# Mutating a minibinder against a Sphingobium sigma factor domain

The target was the RNA polymerase sigma factor 70 region 4 type 2 domain-containing protein from Sphingobium.

Target sequence: MTRVTLSPSDRERLRAALAQLPPLSRIVYLLHARDGRGFAEIAFLIGEDIHAVEIHLARALEQLLSALDGGADP

Starting binder: MEKSIKEIGKEGIRELLKEVKKEMKKRGIKSFAEAYRIYINAMKKPPEERTELERLFDSILSLMLWWLVPELELTKEEYEKIKEEILKIIKKQ

Here is the predicted structure of the unmutated complex.
């Protein structure tokens, strides 16, 4: 399995972006990305419908990727 | 077709993100939320039948879901604390 290696600066940017996410976006991302839970399970856990879960994940992805886009380490 | 995605994905997330944004701009897609919803609908078809945007978005999602979480270096204790705090807040809303 091939891994992407990030600079320490990029790691810090991602950690900061994660901390700045709205709570629902943050937990949806972590439940899906770290714990590997499906959208229906996440919807049940947070008390929202599946469409809301999709929106929270998309917002999380957008914010996390924006942190990397704006913060190149030379 | 998969060769170019594979090559981009291995060289860095920034290059892949630039390609995704370029394809979004070509199609008039203004947010990752919109692109993500298009991708979710595309998951109903075989990977080889997906558009370039769908393939690129699949690559960026794989990086975010598979590759980037370990790079955050969250300890088990840190993650469990984060999860507990957020779920507590959500249930009090």

All structures and binding effects here are computed estimates that only experiments could confirm.

Trial 1. The L63G, L87I variant was predicted to be an impaired binder. Binder L63 had only grazed target V4, and binder L87 lay at the edge of target I27, L45 and I46. The variant gave no reliable pose, and such light contacts do not explain why. Glycine may have destabilized the binder's third helix. The starting design remained the running best.

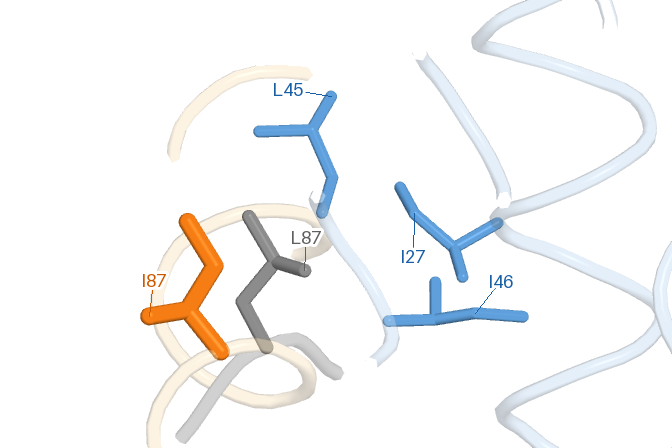
L87I near target I27, L45 and I46, with the old side chain in gray, the new one in orange and target residues in blue. Throughout, dashed lines are the polar contacts of just the one model drawn; the text counts only contacts that most of the models share.

Trial 2. Y36L with L87R seemed to hurt predicted binding, and both were dropped. In the binder's second helix, Y36 had rested against target F39, E54, L57, A58 and L61. The variant could not be placed with confidence. Leucine may have covered too little of that patch, or arginine at 87 may have suited its nonpolar neighbors poorly.

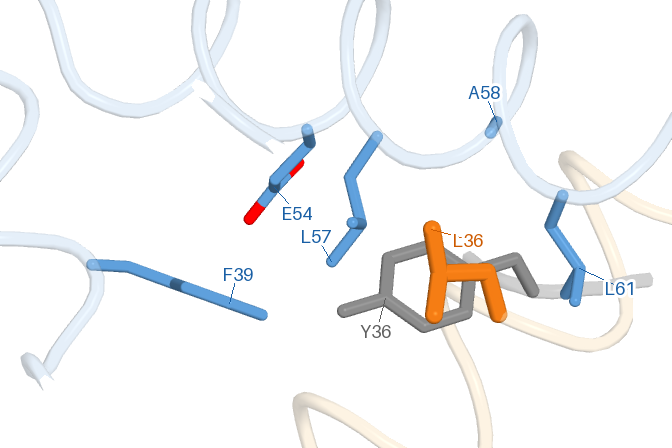
Y36L with target F39, E54, L57, A58 and L61.

Trial 3. In the L65P, I86M variant, modelled recognition of the target was poorer than in the starting design. Binder L65 had contacted target H32 and A33, and binder I86 had contacted target P23, R26 and I27. No dependable complex emerged. Proline lacks the backbone NH that a helix needs, making it the likelier culprit, though it was not tested alone.

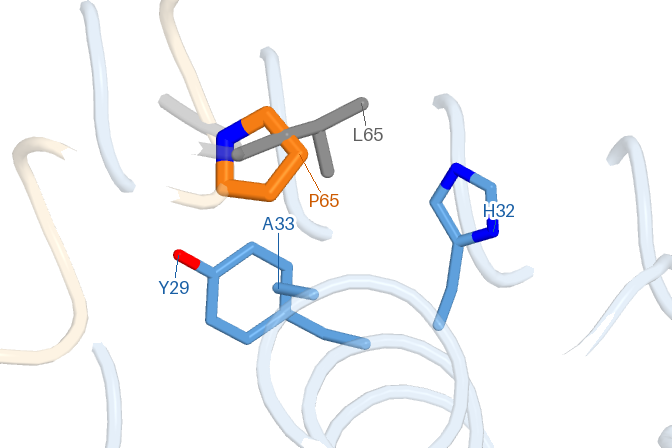
L65P with target Y29, H32 and A33.

Trial 4. Together, L17K, I60Y, L74V and K83R were a predicted loss for binding, and the starting design stayed. Binder L17 and I60 had both leaned on target L65, binder L74 made only glancing contacts, and binder K83 formed a salt bridge with target D35. The pose was again uncertain. A charge or a bulky ring beside the target's leucine could have been disruptive.

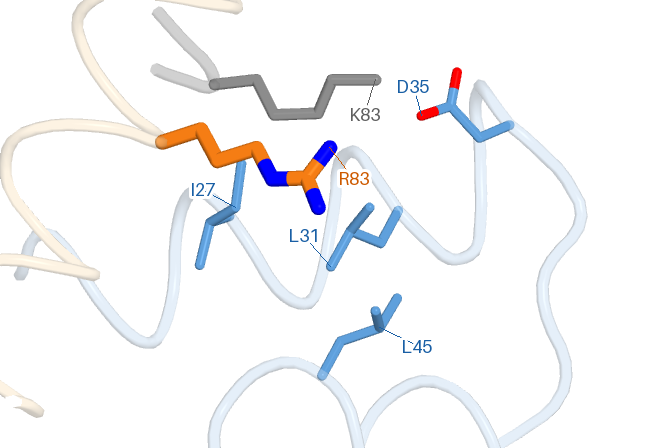
K83R with target I27, L31, D35 and L45.

Trial 5. With A33V and Y36F, the binder was expected to bind far better, and this became the running best. Binder F36 kept target L57, A58 and L61 but lost F39 and E54. V33, like the alanine before it, made only faint contact, while neighboring binder F32 gained target A58 and L61. Removing the tyrosine hydroxyl plausibly suited this nonpolar surface, although the two mutations share the credit.

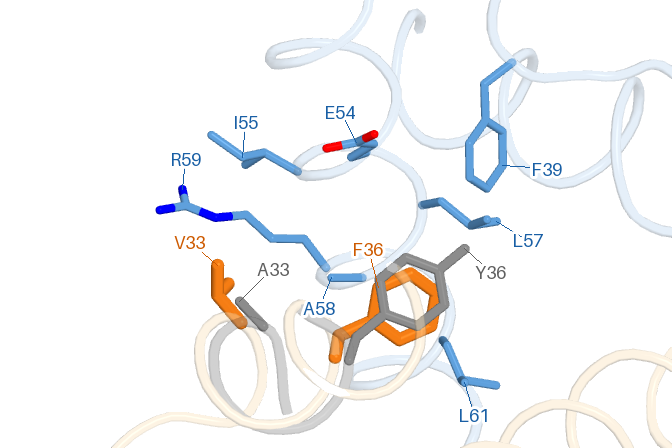
Y36F and A33V with target F39, E54, I55, L57, A58, R59 and L61.

Trial 6. The variant carrying I5E, M43V, M64Y and L68I was predicted to be severely impaired and was discarded. Binder L68 had nestled among target L14, L64 and L65, whereas isoleucine reached only target V4. Binder Y64 now lay against target L64, L65 and L68, suggesting that the third helix had been displaced. Binder V43 lost target F39, and E5 barely reached the target. New hydrogen bonds to the target's N-terminal segment apparently could not compensate.

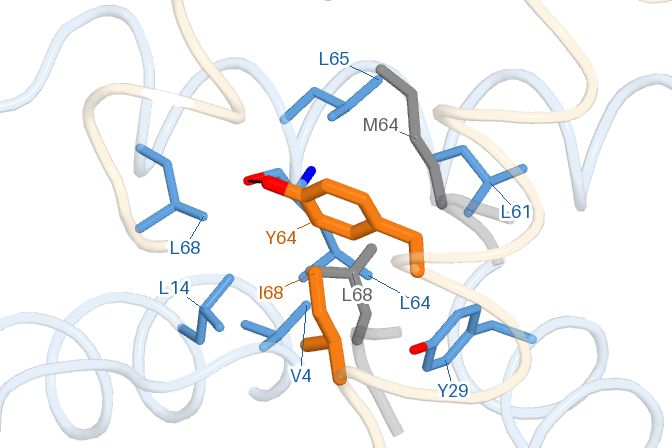
M64Y and L68I with target V4, L14, Y29, L61, L64, L65 and L68.

Trial 7. E71Q seemed to help predicted binding and joined the running best. In the binder's third helix, E71 had formed a salt bridge with target R11 and a hydrogen bond to the backbone of target L6. Glutamine gave up the salt bridge but bonded to the backbone of target R3, T5 and L6. An amide can both donate and accept hydrogen bonds, which probably suits this exposed backbone better than a carboxylate does.

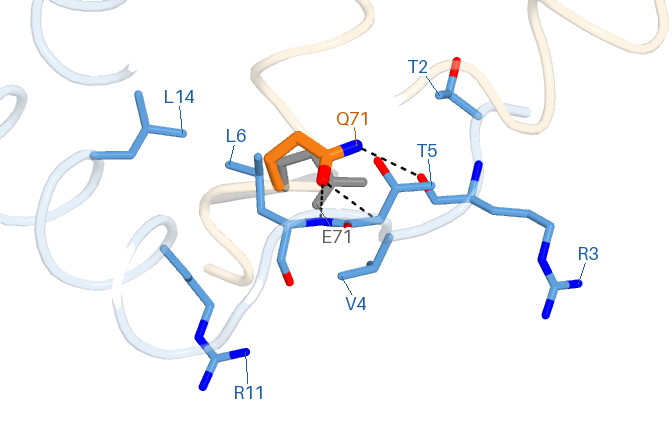
E71Q with target T2, R3, V4, T5, L6, R11 and L14.

Trial 8. With Y39F, K44R, Q71D and I90P, modelled recognition was much poorer, so none was kept. Binder D71 paired with target R11 but lost glutamine's backbone bonds. Binder R44 lost the salt bridge to target E54, P90 let go of target L24 and I46, and position 39 lost a faint touch on target H32. Several losses coincided, but restoring the R11 salt bridge did not rescue the design.

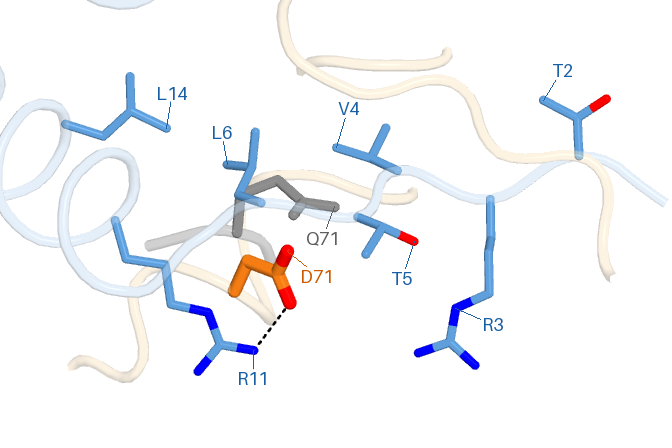
Q71D with target T2, R3, V4, T5, L6, R11 and L14.

Trial 9. Y39Q, I40A, M43E and P70I were together a predicted gain for binding, and all entered the running best. Binder Q39 now rested on target F39, and binder E43 added a hydrogen bond to that residue's backbone. Binder A40 still touched target F39 and E54, while position 70 lost target T2. Binder F36 also regained target F39 and E54. Smaller side chains at 39 and 40 may have let the second helix settle closer, though no mutation was isolated.

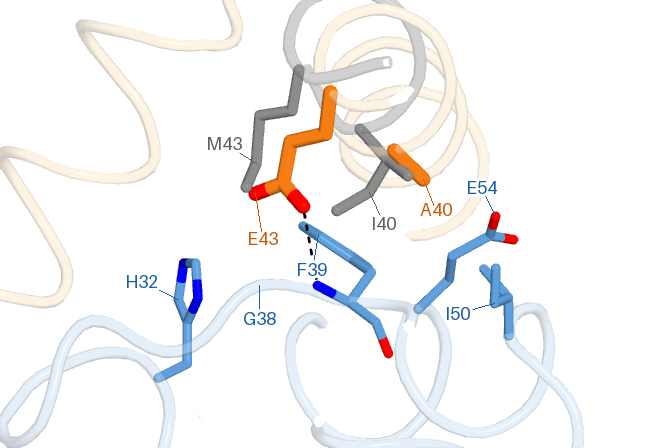
I40A and M43E with target H32, G38, F39, I50 and E54, the old binder laid onto the new pose.

Trial 10. Given G9W, V33Y, Q39M and K76Y, the binder was expected to bind far worse than the running best. Binder Y33 added target E54 to the existing contact with I55, and M39 stayed on target F39. Binder W9 found no steady partner, and Y76 remained peripheral. These contacts leave the size of the drop unexplained, although replacing a loop glycine may have strained the binder.

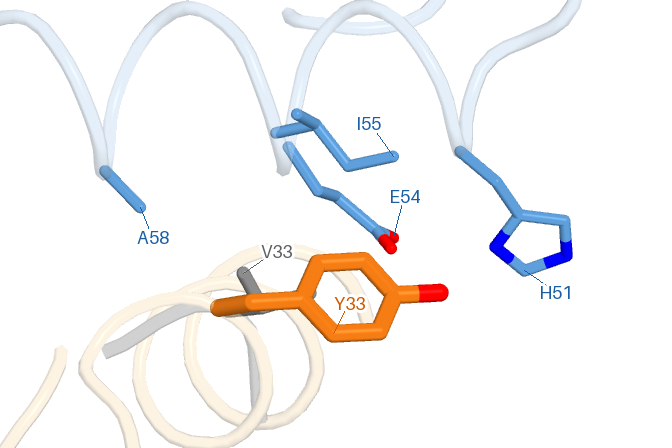
V33Y with target H51, E54, I55 and A58.

Trial 11. The V33F, F36L, L74E, I82Y variant was predicted to be heavily impaired and was set aside. Binder L36 lost the ring's contacts with target E54 and L61. Binder E74 kept a backbone bond to target R34 but lost the packing against target L18 and L30. Binder F33 and Y82 both gained contacts, which presumably could not offset thinner coverage of two hydrophobic patches.

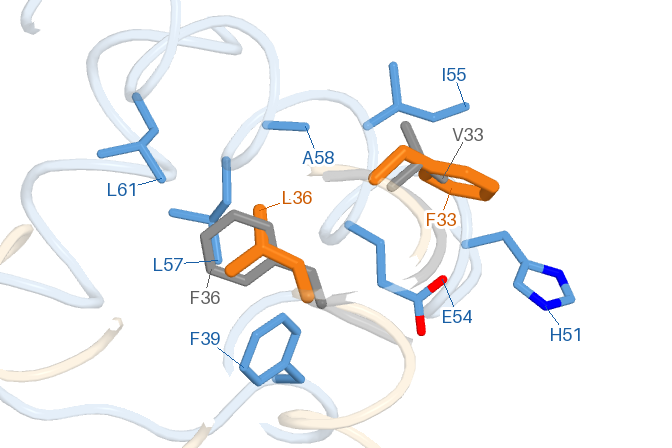
F36L and V33F with target F39, H51, E54, I55, L57, A58 and L61.

Trial 12. R37K, Q39E, Q71E and Y79W together seemed to hurt predicted binding, leaving the running best unchanged. Binder K37 lost arginine's hydrogen bond to target H51 and salt bridge to target E54, and W79 lost tyrosine's hydrogen bond to target D35. Binder E39 gained a bond to target H32, while E71 again traded bonds to the N-terminal backbone for target R11. Even substitutions within a chemical family can break polar contacts that depend on geometry.

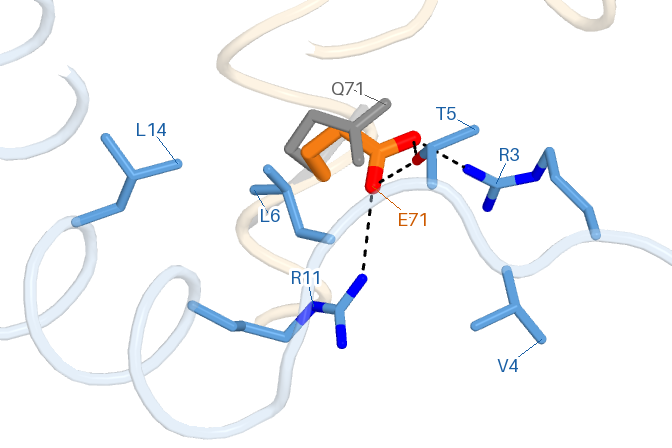
Q71E with target R3, V4, T5, L6, R11 and L14.

Trial 13. In the I90V variant, modelled recognition was essentially intact, and the running best kept isoleucine. In the binder's fourth helix, the shorter valine held target I46 but no longer reached target L24. That contact therefore appeared dispensable.

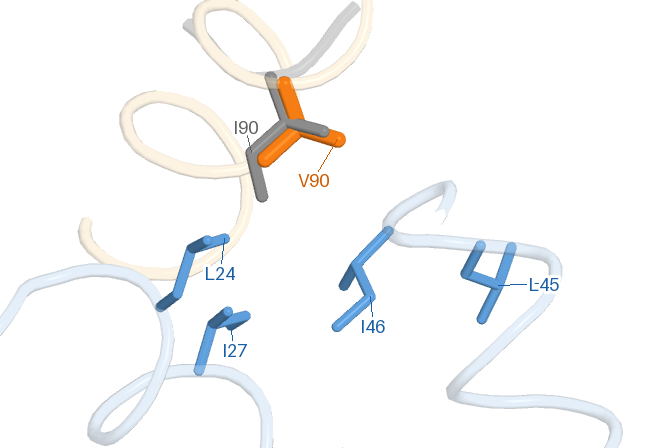
I90V with target L24, I27, L45 and I46.

Trial 14. L17I was predicted to be roughly binding-neutral and was not carried forward. Both side chains, projecting from the binder's first helix, rested on target L65. This spot seemed to accept either branching pattern.

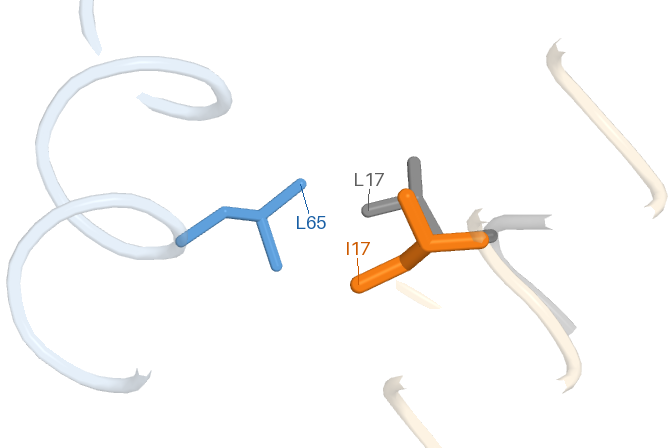
L17I with target L65.

Trial 15. With Q71R and I90F, the binder was expected to bind worse, and neither was retained. Binder R71 still touched target L6 but lost the hydrogen bonds to the backbone of target V4 and L6. Binder F90 lost target L24 and I46, and the salt bridge from binder K83 to target D35 also disappeared. Either larger side chain may have fitted poorly.

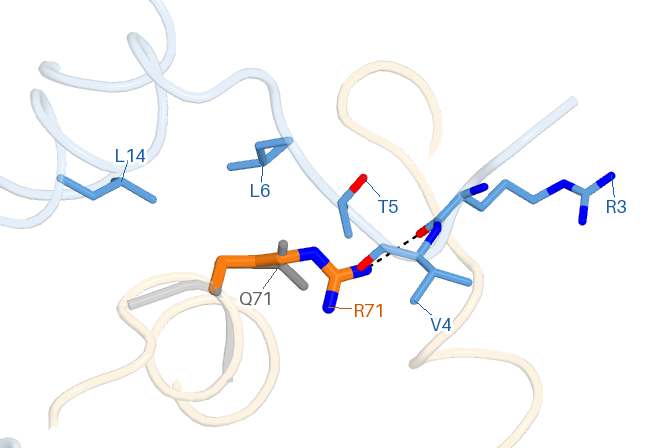
Q71R with target R3, V4, T5, L6 and L14.

Trial 16. The Q71S variant was predicted to be an impaired binder, so glutamine stayed. Binder S71 touched target L6 and bonded to target R11 through its own backbone, but the bonds to the backbone of target V4 and L6 were gone. Serine was probably too short. With E71Q, this single mutation suggests that both reach and the amide group matter.

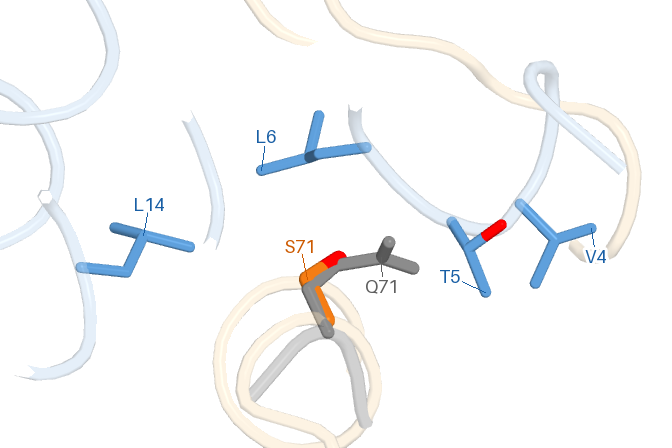
Q71S with target V4, T5, L6 and L14.

Trial 17. The combination of I8L, L72A, L74Y and E78H seemed to hurt predicted binding and was rejected. Binder L72 had spanned target L14, R15 and L18, whereas alanine reached only L14. Binder H78 lost the salt bridge to target R15. Binder Y74 preserved leucine's contacts and L8 gained a backbone bond to target T5, so the losses around R15 are the likelier explanation.

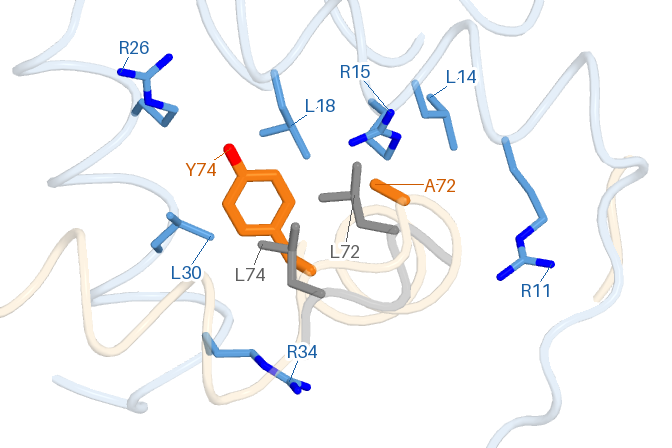
L72A and L74Y with target R11, L14, R15, L18, R26, L30 and R34.

Trial 18. In the V33N variant, modelled recognition was about the same, and valine was retained. Binder N33 lay against target I55 just as valine had. Tolerance of a polar residue suggests that this position depended little on hydrophobic burial.

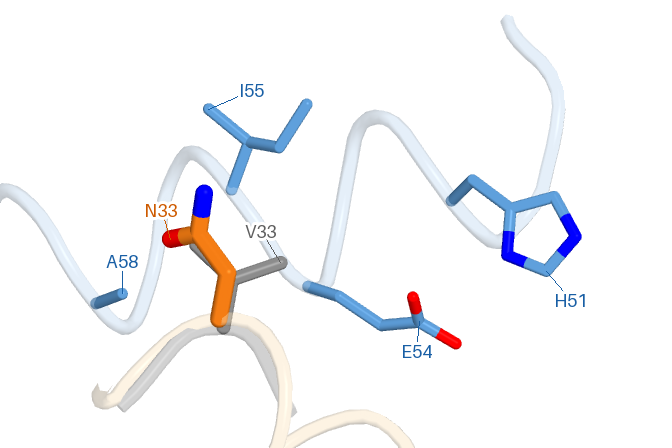
V33N with target H51, E54, I55 and A58.

Trial 19. V33T, A40P, Y79N and L87F were a large predicted loss for binding, and none was adopted. Binder N79 bonded to target R34 but gave up tyrosine's packing on target L30, R34 and D35 and its bond to D35. Binder F87 lost target I27, while T33 kept target I55. Binder P40 added target I50 but may have distorted its helix, since nearby E43 lost its hold on target F39.

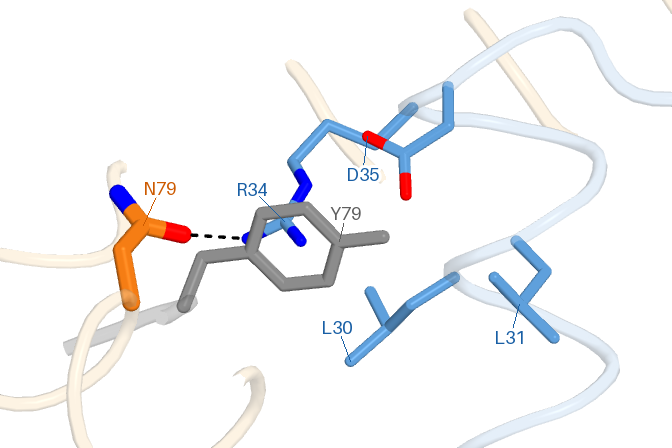
Y79N with target L30, L31, R34 and D35.

The best design overall came from trial 9. It carried A33V, Y36F, Y39Q, I40A, M43E, P70I and E71Q, had a confidently modelled interface, and was predicted to bind far better than the starting design.

Final binder: MEKSIKEIGKEGIRELLKEVKKEMKKRGIKSFVEAFRIQANAEKKPPEERTELERLFDSILSLMLWWLVIQLELTKEEYEKIKEEILKIIKKQ

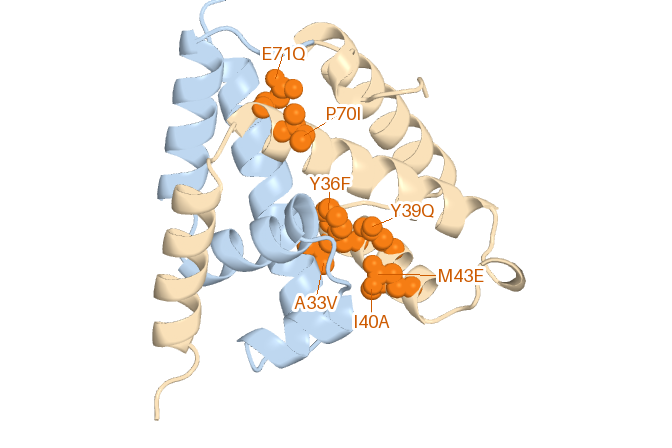
The whole final complex, with the target in pale blue, the binder in pale orange and side chains that differ from the start as orange spheres.

Against this target, the predictions favor broad hydrophobic packing supported by well-placed polar contacts. On the binder's second helix, they favor phenylalanines at 32 and 36 over target A58 and L61, arginine at 37 for target H51 and E54, and Q39, A40 and E43 as a group around target F39. On the third helix and following loop, they favor leucines at 65, 68, 72 and 74 against target Y29, L14, L18 and L30. The clearest single preference is glutamine at binder position 71, facing the target's N-terminal backbone. On the fourth helix, the favored design keeps E78 for target R15, Y79 and K83 for target D35, and I86 against target I27.

Binder positions 17, 33 and 90 tolerated modest substitutions. The predictions disfavor glutamate or serine at 71. Less certainly, because these mutations came in groups, they argue against prolines in the contacting helices, shrinking binder residues 36, 72 or 79, and placing charges against the target's hydrophobic patches.